Side-chain replacements in a minibinder against a peptidyl-prolyl cis-trans isomerase

An arginine stands at the rim of this site, the residue that cyclophilin-type enzymes use to help rotate the peptide bond preceding proline. The target is one such peptidyl-prolyl cis-trans isomerase, and the binder has 94 residues, with three helices and a long acidic loop between the second and third. All structures and effects on binding described here come from computed models of the complex, not from measurements.

Target sequence: MTESNQSPGRASTATLHTNLGDINLTLFPDHAPKTVANFVGLADGTKYYSQPNAKNETEGPFFDGSIFHRVIDGFMIQGGDPTGTGRGGPGYRFGDEFHPELQFDRPYLLAMANAGPGTNGSQFFITVARTPHLNFKHTIFGEVADQGSRDVVDTIATTGTGAADQPLEDIVIERVSVEFED

Starting binder, the initial parent sequence: DEEEDEEMLAEAEEMLANAEALMESLARRLRGGASAESVSSELLDFLRELRDDGDFIGDDGDDDDGEDDDPDAWARDQREQALFLIRYYEEKLR

This is the structural model for those sequences.
Amino acid sequence: MTESNQSPGRASTATLHTNLGDINLTLFPDHAPKTVANFVGLADGTKYYSQPNAKNETEGPFFDGSIFHRVIDGFMIQGGDPTGTGRGGPGYRFGDEFHPELQFDRPYLLAMANAGPGTNGSQFFITVARTPHLNFKHTIFGEVADQGSRDVVDTIATTGTGAADQPLEDIVIERVSVEFED
Amino acid sequence: DEEEDEEMLAEAEEMLANAEALMESLARRLRGGASAESVSSELLDFLRELRDDGDFIGDDGDDDDGEDDDPDAWARDQREQALFLIRYYEEKLR
Repeated sequence: MTESNQSPGRASTATLHTNLGDINLTLFPDHAPKTVANFVGLADGTKYYSQPNAKNETEGPFFDGSIFHRVIDGFMIQGGDPTGTGRGGPGYRFGDEFHPELQFDRPYLLAMANAGPGTNGSQFFITVARTPHLNFKHTIFGEVADQGSRDVVDTIATTGTGAADQPLEDIVIERVSVEFED
Repeated sequence: DEEEDEEMLAEAEEMLANAEALMESLARRLRGGASAESVSSELLDFLRELRDDGDFIGDDGDDDDGEDDDPDAWARDQREQALFLIRYYEEKLR
């Protein structure tokens, strides 16, 4: 019996539990199944990765203890790099999942950072503006689910930053919880 | 700021229109007997050039980024993505 597509790629919601509040995310597994499965598997520690997480381990929840290392007011907040340098990832790359129904035509979209076509790893960003110039450059795989969460994202986005747009005080993803839907 | 936003929106709308026109053209060529490899390769070239031409959100993962790479699987995934887009527009042409 072939493995069902529903296990890791069927997550429909996730929550980033940050030191500034919770960010509830709606995921788009029907539009970006590989990307959602990657995010969820890194988040809950079920996906293999070969690079150290923020606790300097190569197993367990990948994002726990990582930061939003790059924040640009009026544009986006970026995280998912356990090194906090903007150059880290899980040790592998995978392909893009563009869908014509998902465009950067509204704020609060969840998408993958990359180093060129087909180089998705673990870094992701959440927009705070329309960014249509990013269409067909970044896989969109979710969105911020509710107003309370959008307020948290806005609080992060307007924080004071220093060199390389890094927040002056760390904004930490303390843990990520995932809910699977039928 | 407002004038700059309108210029960015207009440029992005033109880019989107160009991308859609290309995908529709490739879809017609695919129906006309062009190989899947040919049309997918052309779209991938366009997407690469599009990414090189403007802003993007980078994650330069230079270190140890090849440990789990399978170049054949990677290339297959890229082709599959390109063909998905082309066939999406092929369906719209019906």

The variant A12G/L16I/I57V is predicted to improve binding. In the binder's loop, Val57 stays in the hydrophobic pocket that isoleucine occupied, against target Phe75, Met76, Phe125 and Leu134, and keeps its backbone hydrogen bonds to Asn114 and His138. On helix 1, Gly12 largely lets go of target Pro132, while residue 16 shifts from target Gln103 and Phe136 to Pro132 and Asn135. No single replacement can be credited, and all three enter the parent sequence.

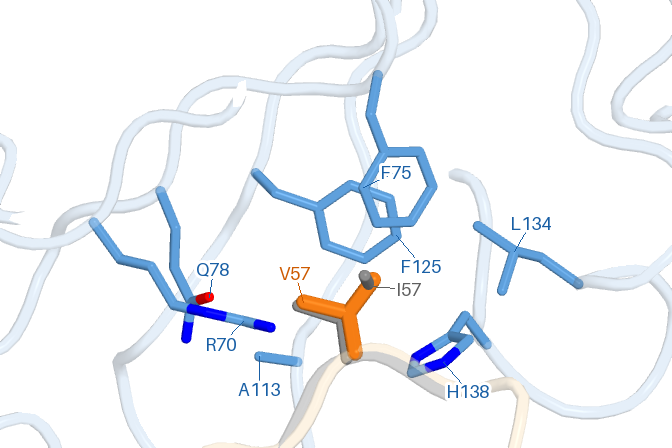
I57V, with the old side chain in gray, the new one in orange and target residues, including Arg70, Phe75, Phe125 and Leu134, in blue. Throughout, dashed lines are the polar contacts of just the one model drawn; the text goes by what most predictions agree on, which may be fewer bonds.

V57Y/D59N/L85V is predicted to weaken binding and is dropped. Tyr57 loses valine's pocket contacts, perhaps because the ring is too large to enter. Asn59 gives up aspartate's salt bridge to target Arg93, and on helix 3 the shorter Val85 reaches target Pro100 but no longer Phe98.

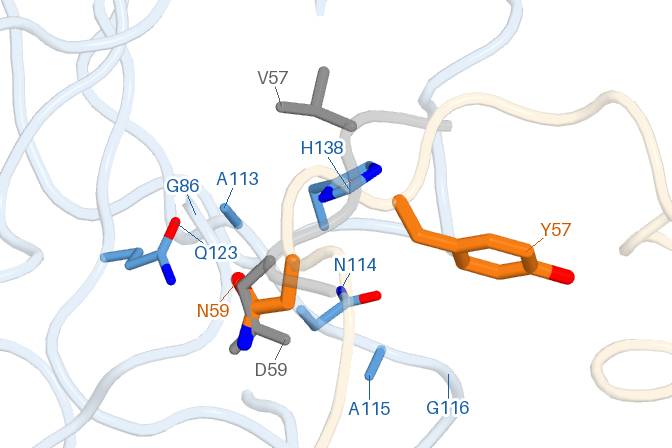
V57Y and D59N near target Ala113, Asn114, Gln123 and His138.

G12D/G58R/Q78F is expected to be a much weaker binder, so the parent sequence stands. Asp12 rests against target Pro132, Arg58 keeps glycine's backbone hydrogen bond to target Gln78, and the binder's own residue 78, previously marginal, now meets target Phe98. Some contacts disappear elsewhere, including that of binder Met15 with target Asn135, but they do not clearly explain so large an effect.

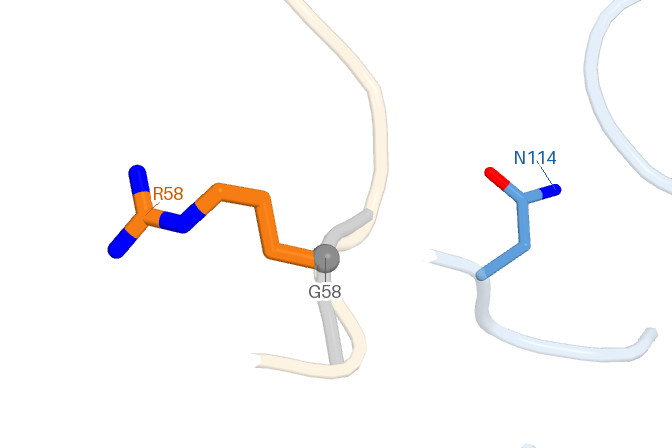
G58R beside target Asn114.

M15L/V57A is predicted to impair binding severely and is discarded. Ala57 loses both the pocket contacts and the backbone hydrogen bonds, which suggests that a methyl group is too small to seat the loop. Leu15 may contribute too, since it only grazes target His133 and Asn135, where methionine lay snugly.

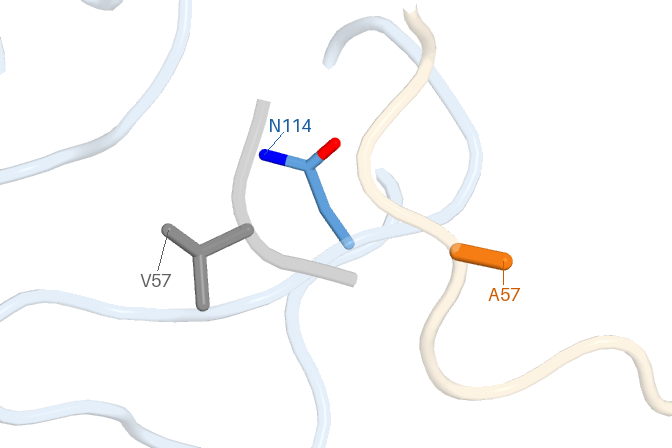
V57A near target Asn114, with the old binder laid onto the new pose.

With R51Y/D69Y, the change is predicted to be beneficial, and both replacements are carried forward. On helix 2, Tyr51 preserves arginine's hydrogen bonds to target Asn114 and the Lys137 backbone, and extends its packing from Gly116 and Pro117 to Asn114 and Lys137. A flat ring with a polar tip plausibly suits this surface of loops and exposed backbone. Binder residue 69 has no lasting target contact before or after, although its effect is not tested separately.

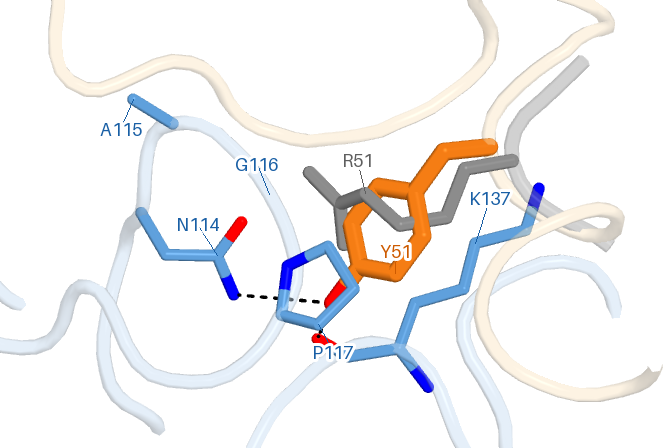
R51Y with target Asn114, Gly116, Pro117 and Lys137.

G58A/Q81N is predicted to be neutral and is not adopted. Ala58 retains the hydrogen bond to target Gln78, which needs only the binder's backbone. On helix 3, Asn81 still lies along target Glu97 and Phe98, bonds to the Phe98 backbone and also touches Asp96, so the shorter amide appears to do the same job.

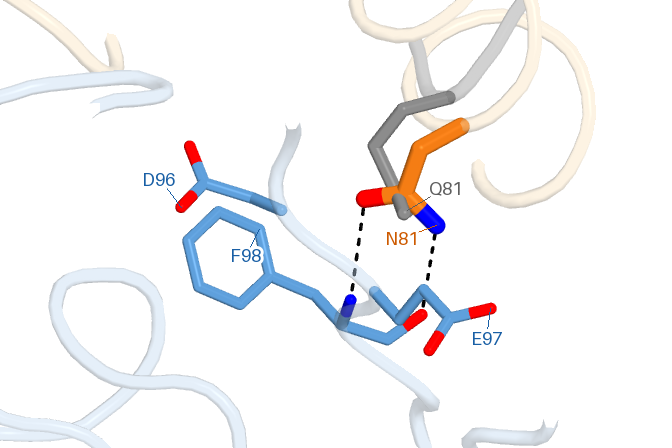
Q81N alongside target Asp96, Glu97 and Phe98.

The pair W74S/F84V is predicted to be strongly deleterious and is set aside. Ser74 keeps a hydrogen bond to the backbone of target Gly118 but lacks tryptophan's packing there, and Val84 falls short of target His99, which phenylalanine touched. Helix 3 probably needs broad aromatic surface at one or both positions.

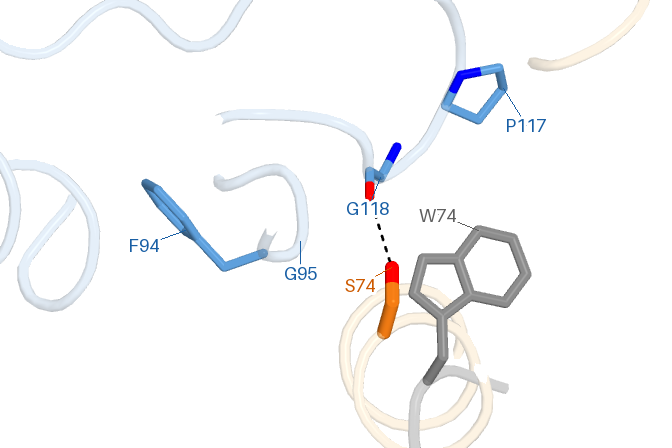
W74S near target Phe94, Gly95, Pro117 and Gly118.

Y51D/Q78Y/F84N is predicted to weaken binding greatly, leaving the parent sequence unchanged. Asp51 keeps only the contact with target Pro117, losing tyrosine's hydrogen bonds and wider coverage. Asn84 loses target His99, while binder Tyr78 gains a firmer contact with Pro117. Short polar side chains seem to be poor substitutes for the rings, though their shares of the loss cannot be separated.

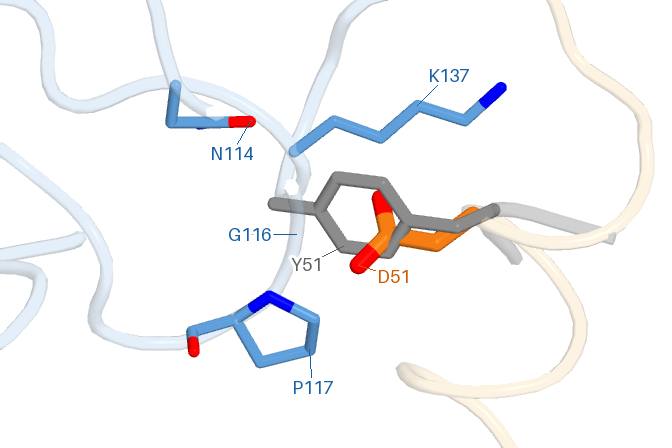
Y51D with target Asn114, Gly116, Pro117 and Lys137.

D60L/E67M is predicted to leave binding about the same and is not kept. In the binder's loop, Leu60 holds its backbone hydrogen bond to target Gly86 and adds packing against Gly86 and Arg87. Met67 settles against target Gly91, Tyr92 and Arg93, where glutamate had no stable partner. Extra contacts do not necessarily make a better design.

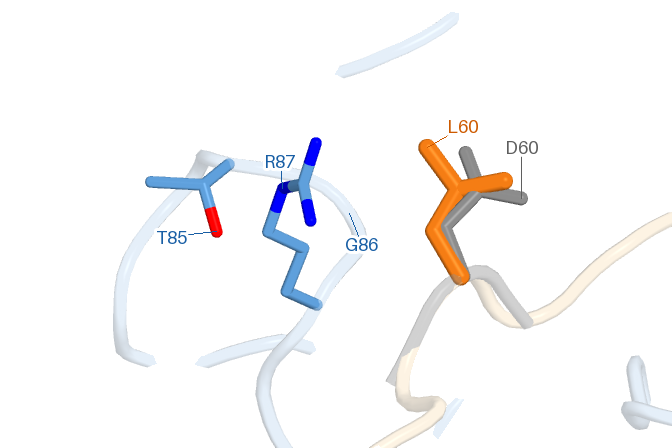
D60L beside target Thr85, Gly86 and Arg87.

For G58S/D59T, the effect is predicted to be neutral, and the parent sequence stays. Ser58 maintains the backbone bond to target Gln78, and Thr59 maintains the backbone pairing with target Asn114. Threonine gives up the salt bridge to target Arg93 and the hydrogen bond to Gln123, suggesting that the charge at binder position 59 is dispensable.

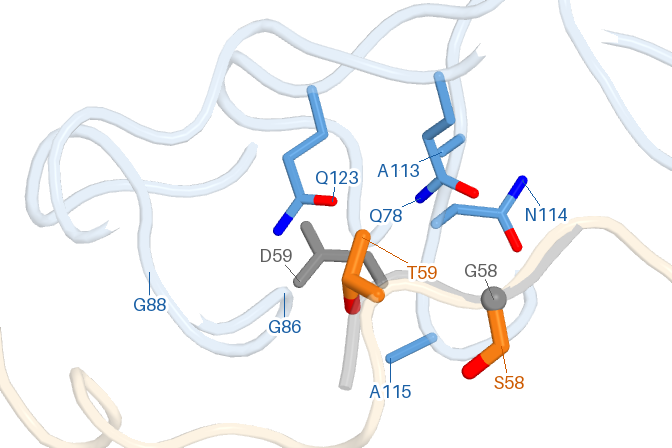
G58S and D59T among target Gln78, Ala113, Asn114 and Gln123.

G58N/Q78L is expected to bind about as well as the parent sequence, which it does not replace. Asn58 makes the same backbone bond as glycine, and binder Leu78 turns a glancing contact with target Pro117 into a closer one. Position 58 evidently accepts several small or medium side chains.

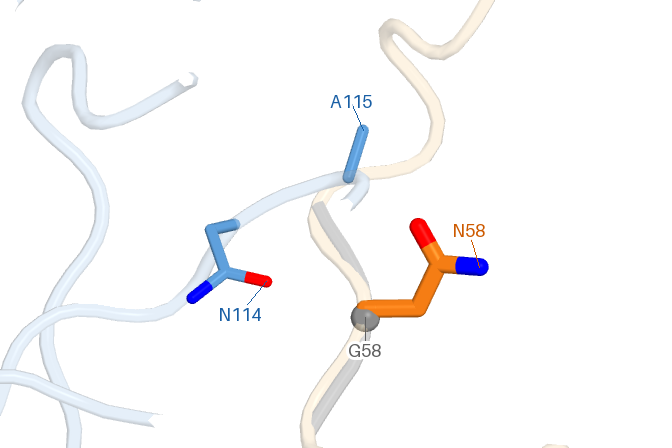
G58N next to target Asn114 and Ala115.

I16Y/V57N is predicted to impair binding and is rejected. Asn57 remains in the pocket and forms hydrogen bonds to target Arg70 and Gln78, but loses packing against Leu134 and His138. Those bonds may not repay the cost of burying an amide among hydrophobic residues. Tyr16 leaves target Pro132 and bonds to Gln103 and the Pro100 backbone, while binder Glu20 loses its own bond to Gln103.

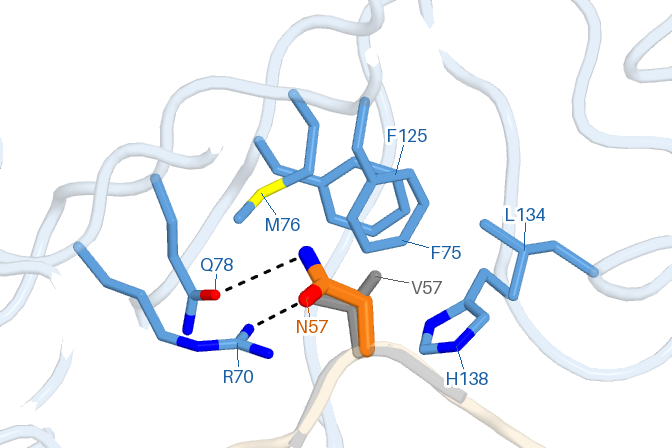
V57N among target Arg70, Phe75, Met76, Gln78 and Phe125.

I16T/G66V is predicted to strengthen binding and becomes the parent sequence. Where isoleucine simply leaned on target Pro132 and Asn135, Thr16 forms hydrogen bonds to the Pro132 backbone and to Asn135, so a small hydroxyl side chain seems to suit this polar edge. Val66 reaches target Arg93, which glycine did not, and neighboring binder Glu67 gains hydrogen bonds to target Tyr48 and the Gly91 backbone. Either replacement, or both, could be responsible.

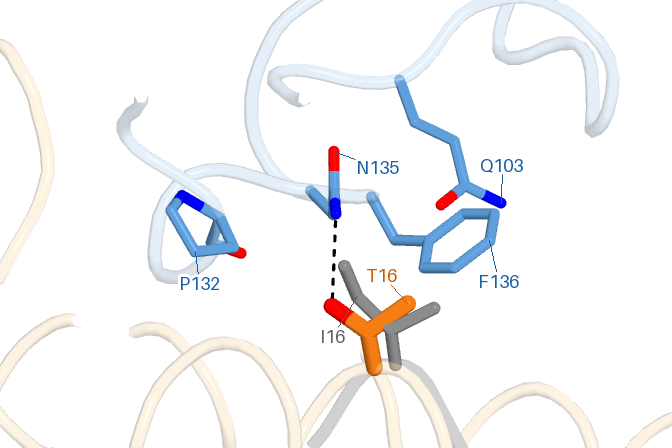
I16T with target Gln103, Pro132, Asn135 and Phe136.

L47A/Y51H/F84Y is expected to be a far weaker binder and is dropped. His51 still covers target Gly116, Pro117 and Lys137 but misses the hydrogen bond to the Lys137 backbone. Tyr84 stays on target His99 and even adds a hydrogen bond. Binder Leu47 only brushed target Phe98 and Phe136, so alanine might instead disturb the binder's own core. The contacts alone do not account for the size of the loss.

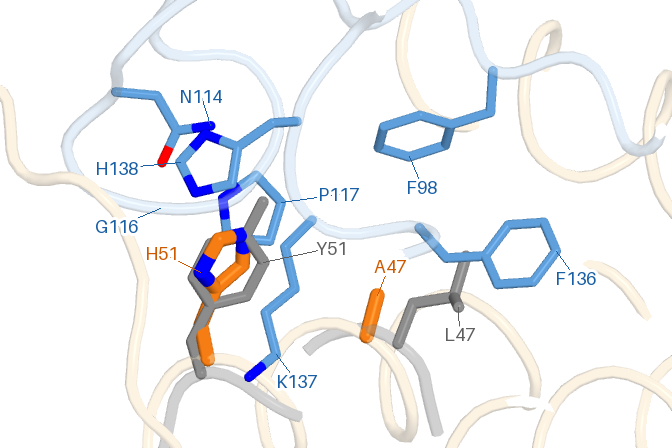
L47A and Y51H near target Phe98, Pro117, Phe136 and Lys137.

L50F/Y51L/V66K is predicted to be deleterious and is not retained. Phe50 and Leu51 preserve the packing around target Lys137, but both positions lose their hydrogen bonds to it. Lys66 loses valine's contact with target Arg93, possibly because the positive charges repel.

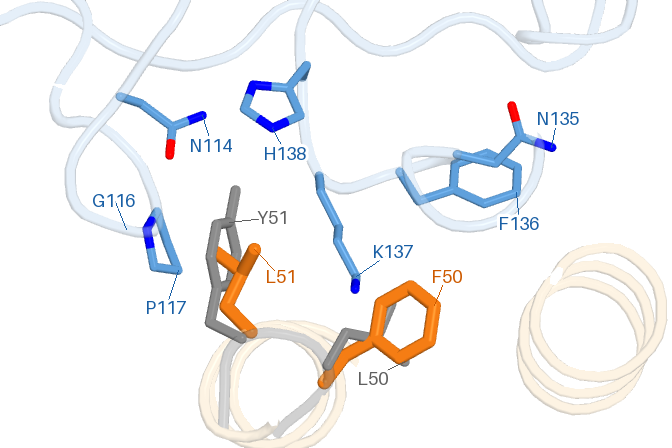
L50F and Y51L with target Gly116, Pro117, Phe136 and Lys137.

The best design overall carries A12G/L16T/R51Y/I57V/G66V/D69Y. It is expected to be a much stronger binder than the starting design, and its interface is modelled with confidence.

Final binder: DEEEDEEMLAEGEEMTANAEALMESLARRLRGGASAESVSSELLDFLRELYDDGDFVGDDGDDDDVEDYDPDAWARDQREQALFLIRYYEEKLR

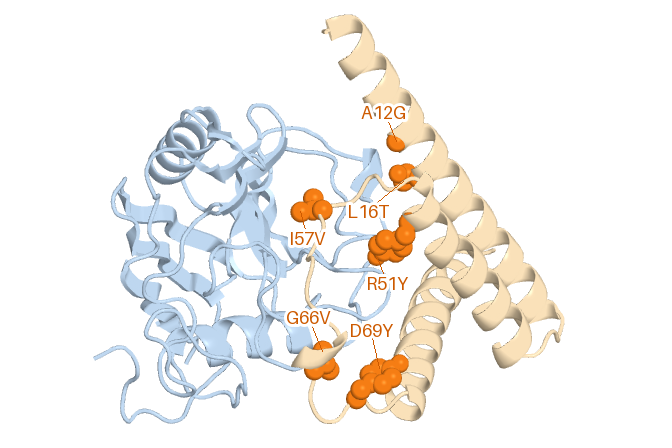
The final complex, with the target in pale blue, the binder in pale orange and side chains that differ from the start as orange spheres.

The predictions favor a binder whose loop places a medium, branched hydrophobic residue, here Val57, in the target pocket of Phe75, Met76, Phe125 and Leu134, while the backbone of residues 57 and 59 pairs with target Asn114. At binder position 51 they favor tyrosine, which combines broad packing with a hydrogen bond to the target's Lys137 backbone. On helix 3 they favor keeping Trp74 over target Pro117 and Gly118, Phe84 against His99, and an amide at position 81 for the Phe98 backbone. Binder Thr16 and Val66 are favored as a pair, while positions 58 to 60 tolerate some variety.

The predictions argue against alanine, tyrosine or asparagine at binder position 57, and against aspartate, histidine or leucine at 51, all three of which miss the bond to target Lys137. Aromatic residues at binder position 78 and replacements of Phe84 appear only in variants predicted to bind much more weakly. Every variant combines several replacements, so these preferences are inferences, best supported where the pattern recurs, as at positions 51 and 57.